# Mutating a nanobody against a CSD domain-containing protein

The target is a CSD domain-containing protein from the PVC group.

Target sequence: MPTGRVKWFDPKKGYGFIVGEAGQDVFVHYTSIQGEGFRALKDGETVTYELVKGQKGDQAKNVIRGRDTSAGPEPSTGPEESSAPTSSC

Starting nanobody, numbered sequentially along the chain: QVQLVESGGALVQPGGSLRLSCAASGRPFSDLYFRWYRQAPGKEREWVAYISRGSIFTLYEDSVKGRFTISRDDARNTVYLQMNSLKPEDTAVYYCAASEPYGYGTVYYWGQGTQVTVSS

Folding the sequences together gives this model.
Amino acid sequence: MPTGRVKWFDPKKGYGFIVGEAGQDVFVHYTSIQGEGFRALKDGETVTYELVKGQKGDQAKNVIRGRDTSAGPEPSTGPEESSAPTSSC
Amino acid sequence: QVQLVESGGALVQPGGSLRLSCAASGRPFSDLYFRWYRQAPGKEREWVAYISRGSIFTLYEDSVKGRFTISRDDARNTVYLQMNSLKPEDTAVYYCAASEPYGYGTVYYWGQGTQVTVSS
Repeated sequence: MPTGRVKWFDPKKGYGFIVGEAGQDVFVHYTSIQGEGFRALKDGETVTYELVKGQKGDQAKNVIRGRDTSAGPEPSTGPEESSAPTSSC
Repeated sequence: QVQLVESGGALVQPGGSLRLSCAASGRPFSDLYFRWYRQAPGKEREWVAYISRGSIFTLYEDSVKGRFTISRDDARNTVYLQMNSLKPEDTAVYYCAASEPYGYGTVYYWGQGTQVTVSS
């Protein structure tokens, strides 16, 4: 499931946008936010979601609030510059 | 209306560094979200980096992570893209884009672009 960061969310209007993994805006309605209590998101909050192509554009469903529960930083994202040129891939 | 003017594009050698600037006017700078895009010859425009209002977070396309840094100076109404360890594949016209906090579709304001050429 994709991970994104909340661009903004208006709790009075009940919707906002997530910035997806390719920098795109993804619409989120409060009814798609999972969990109890606040049906709202905070700016910059990390979420996981299901990306759905709707007739109005990209939408988020099954939005789960909170920290990355499955997407820890990969060690390879900050390697030393001494990468071997003979990497077998 | 938001007006965006990029500057700082240049010819640089591989491994070099360059800082692009994007001056914004026409709307309160603190209300805007910024992105950098680039378009290489014969390719589609691709997203490079994103910075939120208040610099709460930044995002980068995988090929530039660790080499490029987006930042904003709200006092100067300017967004920067610091590009280090430049490679020939970074050659492109770089565009600054801005969006507002509210909107049902993506309404982007675009600059005219600045040319970056990485060549020996």

All structures here are computer-generated, and all effects on binding are predicted from them rather than measured.

## Y33D, I56W and G103F

Together, Y33D, I56W and G103F are predicted to destabilize the starting complex. Y33 in CDR1 originally lies against target K7 and W8 and hydrogen-bonds to the K7 backbone, while I56 (CDR2) and G103 (CDR3) only graze the target. The candidate cannot be placed reliably, so losing the ring is only one possible cause.

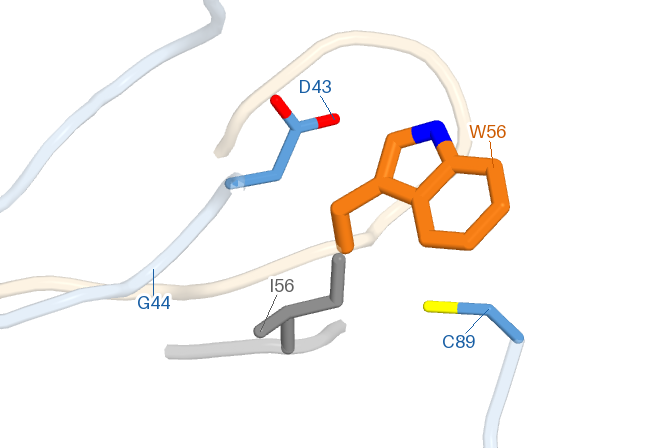
I56W with target D43, G44 and C89; the old side chain is gray, the new one orange and target residues blue. The close-ups each come from a single predicted structure, whose polar contacts are dashed; only those that persist from model to model count as bonds in the text.

## Y33L, F57P and Y104L

The combination of Y33L, F57P and Y104L is inferior by the score. It removes three binder rings: Y33 from target K7 and W8, F57 (CDR2) from target R5, V6 and G44, and Y104 (CDR3) from target Y15. Proline may also distort the backbone, but the new arrangement is uncertain.

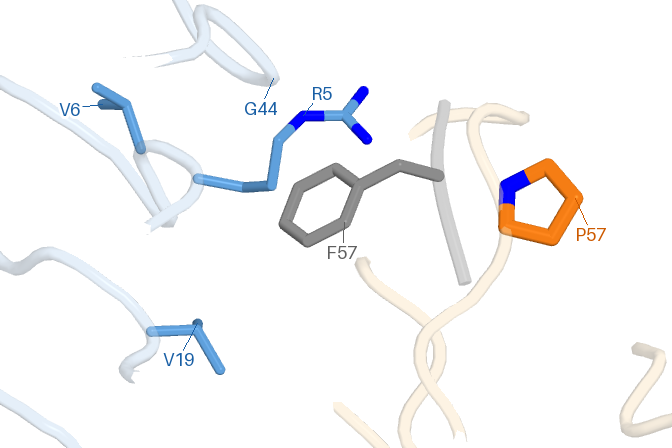
F57P overlaid on the earlier pose, with target R5, V6, V19 and G44.

## R53F, I56M and P101L

Introducing R53F, I56M and P101L is predicted to destabilize the complex. Phenylalanine cannot keep the salt bridge from R53 (CDR2) to target D43. Leucine may loosen CDR3 at P101, whose backbone hydrogen-bonds to target W8. No dependable pose is available to check either explanation.

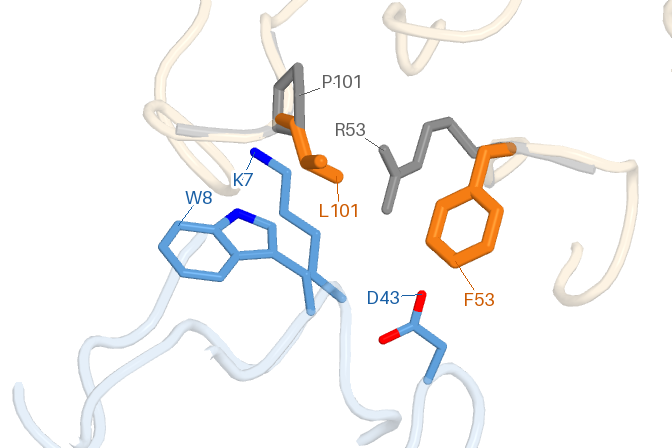
P101L and R53F overlaid on the earlier pose, with target K7, W8 and D43.

## T106I

T106I leaves predicted stability about unchanged. This CDR3 position trades a hydrogen bond to target D25 for packing against F17 and D25, while binder Y104 loses contact with target Y15. The gains and losses may cancel, and the starting design remains the current lead.

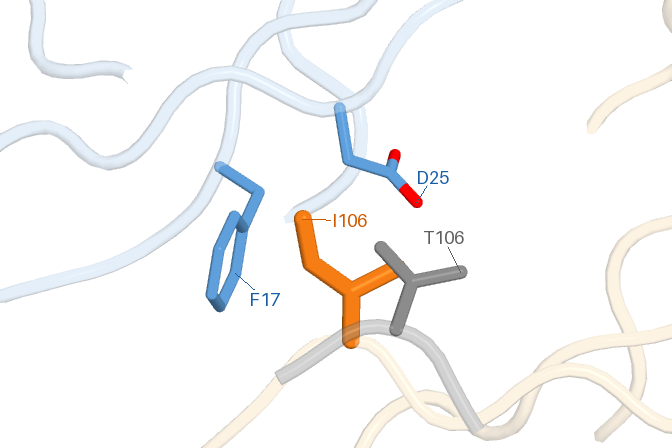
T106I with target F17 and D25.

## Y33R, S99A and E100R

A candidate with Y33R, S99A and E100R is inferior by the score. It lacks both the Y33 ring and the hydroxyl of S99 (CDR3), which hydrogen-bonds to target K7. The added positive charge could repel that lysine, although the binder's placement is unresolved.

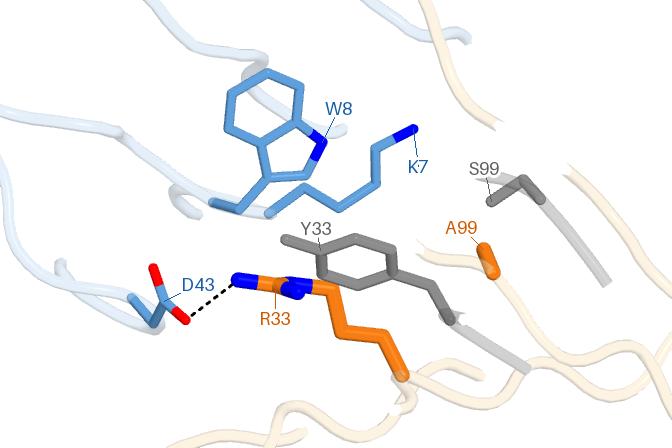
Y33R and S99A with target K7, W8 and D43.

## Y33F

By the score, Y33F is level with the current lead and is not kept. Phenylalanine still rests on target K7 and W8, but the backbone hydrogen bond disappears, as does binder Y104's contact with target Y15. This suggests that the ring matters more than its hydroxyl.

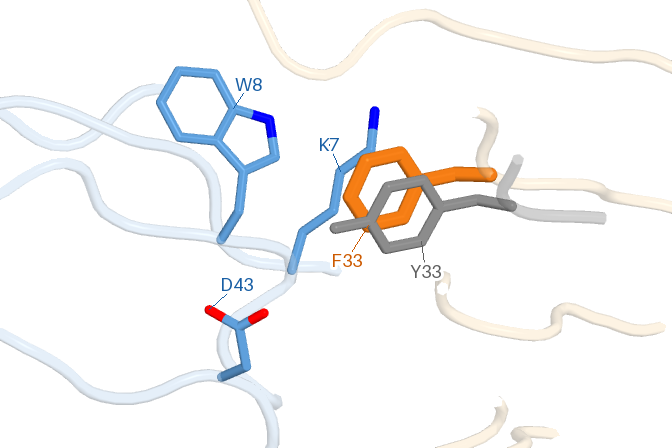
Y33F with target K7, W8 and D43.

## F57W, L59Y and E100D

F57W, L59Y and E100D are jointly predicted to destabilize the complex. In CDR2, F57 already covers target R5, V6 and G44, and L59 meets target V19, so larger side chains may crowd this patch. Binder E100 only brushes target K7 and W8. The replacements' contacts cannot be assigned with confidence.

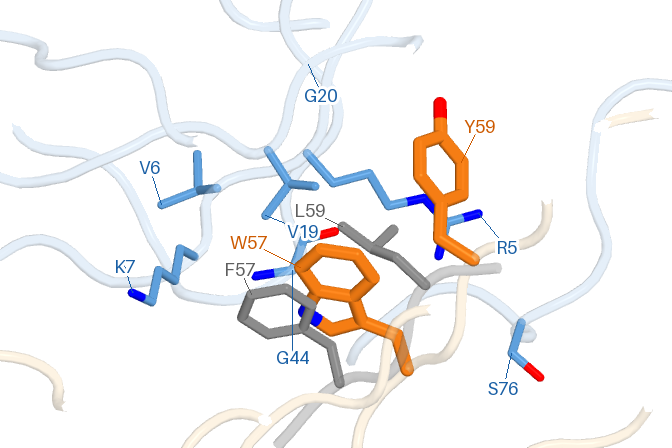
F57W and L59Y with target R5, V6, K7, V19, G20, G44 and S76.

## R35D, Y102E and G103I

With R35D, Y102E and G103I, the nanobody is inferior by the score. R35 in CDR1 forms a salt bridge with target D25 and a hydrogen bond to the target G23 backbone, whereas the two CDR3 residues make little contact. Aspartate might repel D25, though no trustworthy geometry emerges.

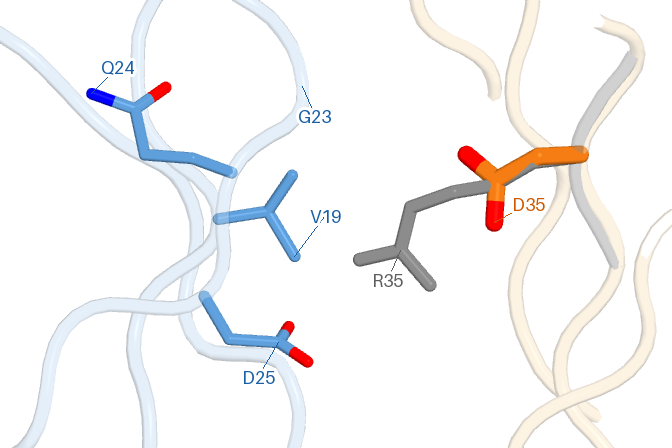
R35D overlaid on the earlier pose, with target V19, G23, Q24 and D25.

## Y50F

Y50F is predicted to stabilize the complex, and this candidate becomes the current lead. Either ring at this CDR2 position sits against target V19. Elsewhere, binder L59 gains contact with target R5, and binder R53 loses its salt bridge to target D43. Removing a hydroxyl may suit the nonpolar valine, but the contacts do not clearly explain the gain.

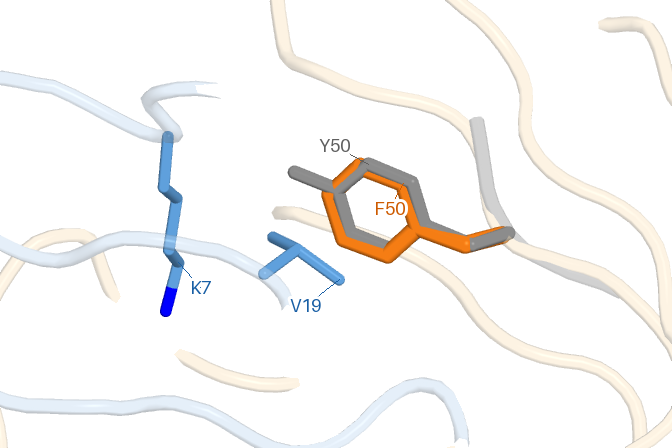
Y50F with target K7 and V19.

## R35Y and F57E

Pairing R35Y with F57E gives a candidate far inferior by the score. Tyrosine cannot replace the salt bridge to target D25, and glutamate puts a charge where a ring covered target R5, V6 and G44. The pose is uncertain, and either mutation could be responsible.

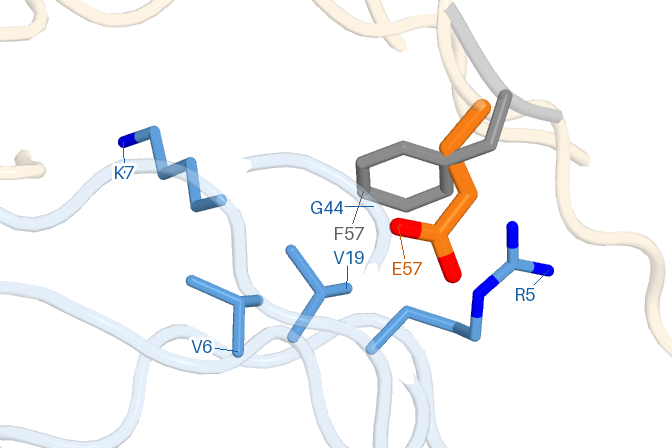
F57E overlaid on the earlier pose, with target R5, V6, K7, V19 and G44.

## Y33Q

Y33Q alone is predicted to destabilize the complex greatly. Glutamine can form hydrogen bonds but offers no aromatic face to target K7 and W8. Its own contacts are unresolved, yet the contrast with the tolerated Y33F points to a need for ring packing.

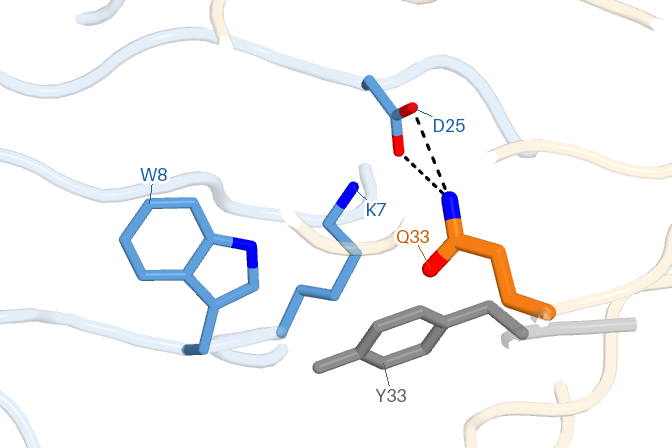
Y33Q with target K7, W8 and D25.

## Y102G

Y102G makes essentially no difference by the score and is not retained. In the current lead, Y102 leans on target W8, whereas glycine only skims W8 and F17. Binder Y104 gains contact with target G57, which may compensate.

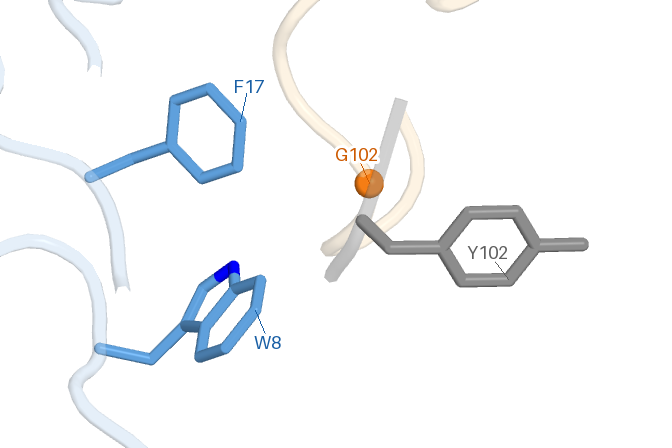
Y102G with target W8 and F17.

## Y104L

Predicted stability holds steady with Y104L, so the current lead stays. Its Y104 lies against target F27 and K56, while leucine scarcely reaches target F17. The ring therefore seems dispensable in this setting.

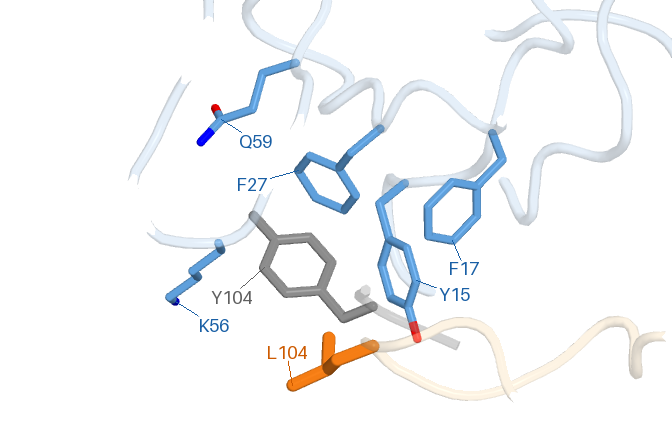
Y104L with target Y15, F17, F27, K56 and Q59.

## F57D and Y108Q

F57D with Y108Q is predicted to destabilize the complex severely. Y108 (CDR3) has only glancing contact with target G23 and D25, so the loss of F57's packing on target R5, V6 and G44 seems the likelier cause. Neither mutation is tested alone, and the candidate has no well-defined placement.

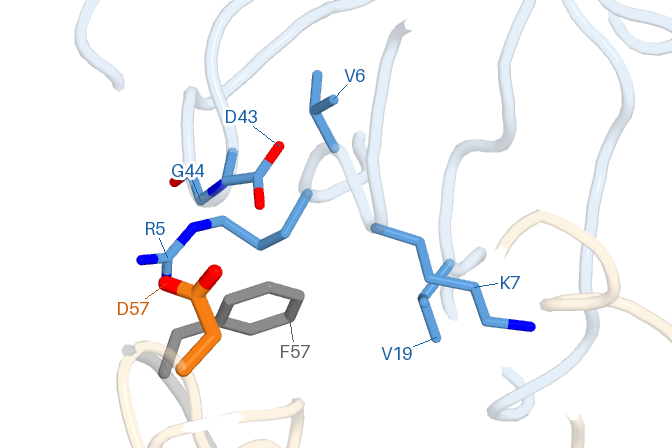
F57D overlaid on the earlier pose, with target R5, V6, K7, V19, D43 and G44.

## P28T, Y102G and T106I

The P28T, Y102G and T106I candidate roughly ties with the current lead and is set aside. Position 28 in CDR1 has no persistent target contact either way. Isoleucine packs against target F17 and D25, where threonine only grazed D25. That may offset the loss of binder Y102's packing and P101's backbone hydrogen bond, both with target W8.

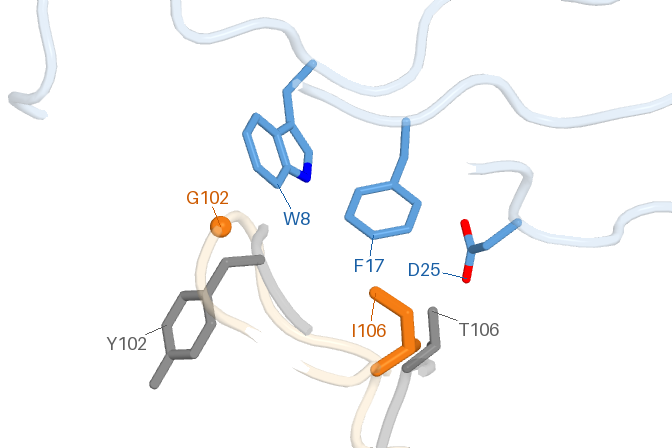
T106I and Y102G with target W8, F17 and D25, the old binder overlaid on the new pose.

## R35L, P101Y and Y104G

Combining R35L, P101Y and Y104G is far inferior by the score. Leucine cannot reproduce R35's polar bonds to target G23 and D25. CDR3 also loses its rigid proline beside target W8 and its ring against target F27 and K56, possibly becoming too flexible. The modelled complex is too uncertain to separate these effects.

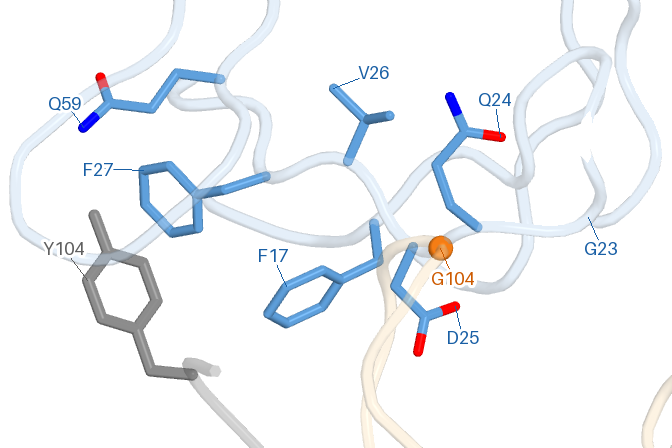
Y104G overlaid on the earlier pose, with target F17, G23, Q24, D25, V26, F27 and Q59.

## S99D, Y102G and Y104L

S99D, Y102G and Y104L are predicted to stabilize the complex greatly, and all three join Y50F in the current lead. Where serine barely reached target K7, D99 forms a salt bridge, despite lying near the like-charged target D25. L104 settles on target Y15 instead of F27 and K56, and G102 makes only faint contact. Binder R53 regains its bridge to target D43, while L59's contact with target R5 and P101's hydrogen bond to target W8 are lost.

Because Y102G and Y104L are each neutral alone, the bridge to K7 is a plausible explanation. However, S99D is not tested alone, and the three may cooperate.

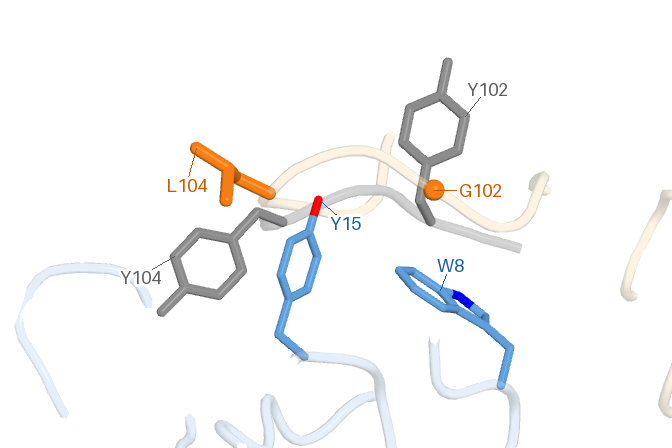
Y104L and Y102G with target W8 and Y15, the old binder overlaid on the new pose.

## G105E and T106L

Adding G105E and T106L in CDR3 is superior by the score, and both are carried forward. Leucine keeps threonine's packing on target F17 and D25 without the hydrogen bond to D25, and binder L104 gains contact with target F27. G105 grazed target F17, whereas E105 has no consistent partner. A better nonpolar fit to the target's aromatic residues may explain the gain, though an indirect effect of glutamate remains possible.

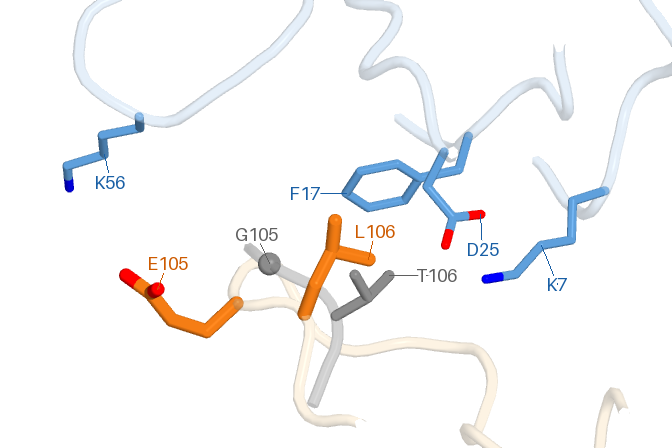
T106L and G105E with target K7, F17, D25 and K56.

## F50Y, L104Y and L106T

The reversions F50Y, L104Y and L106T are predicted to destabilize the complex sharply and are discarded. Y50 keeps contact with target V19 but lacks the packing that F50 now makes on target K7. T106 only brushes target K7, F17 and D25, while Y104 meets target Y15 and F27 as leucine does. Reduced packing at binder positions 50 and 106 is a reasonable, though unisolated, cause.

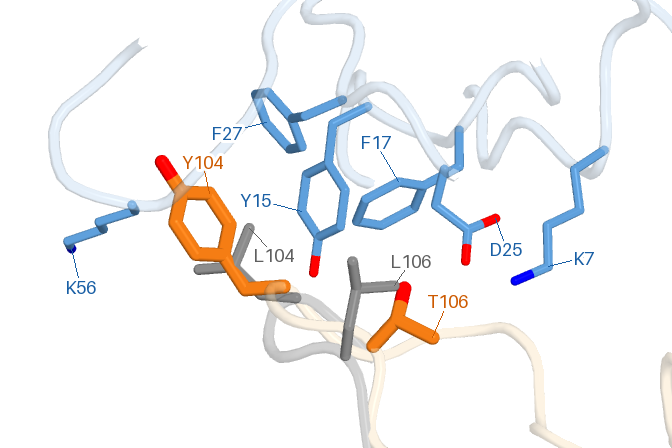
L104Y and L106T with target K7, Y15, F17, D25, F27 and K56.

## Y50F, S99D, Y102G, Y104L, G105E and T106L together

The best design carries these six mutations. It is far superior to the start by the score, and its interface is modelled with confidence.

Final sequence: QVQLVESGGALVQPGGSLRLSCAASGRPFSDLYFRWYRQAPGKEREWVAFISRGSIFTLYEDSVKGRFTISRDDARNTVYLQMNSLKPEDTAVYYCAADEPGGLELVYYWGQGTQVTVSS

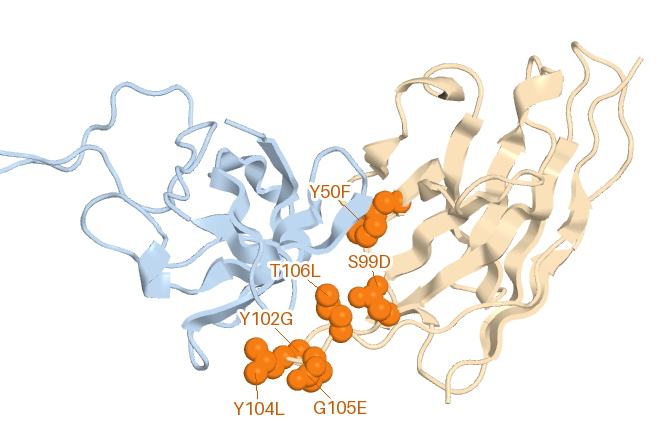
The whole final complex, with the target pale blue, the binder pale orange and side chains that differ from the start as orange spheres.

## What this target wants from a binder

The predictions favor an aromatic ring, tyrosine or phenylalanine, at binder position 33 against target K7 and W8. They also favor keeping R35 for target G23 and D25, and F57 for target R5, V6 and G44, although both are changed only alongside other residues. Phenylalanine is preferred to tyrosine at binder position 50, where it joins L59 on target V19. Framework W47, never varied, covers target A22 and G23.

In CDR3, the favored combination places an aspartate at 99 opposite target K7, and leucines at 104 and 106 across target Y15, F27 and F17. Binder P101 rests on target W8, and Y108 hydrogen-bonds to target D25. The ring at binder position 102 appears unnecessary, as does the salt bridge from R53 to target D43, which the final model lacks.

The clearest change to avoid is a nonaromatic residue at binder position 33. Combinations that replace R35 or P101, or put an acid at position 57, are also consistently predicted to weaken binding.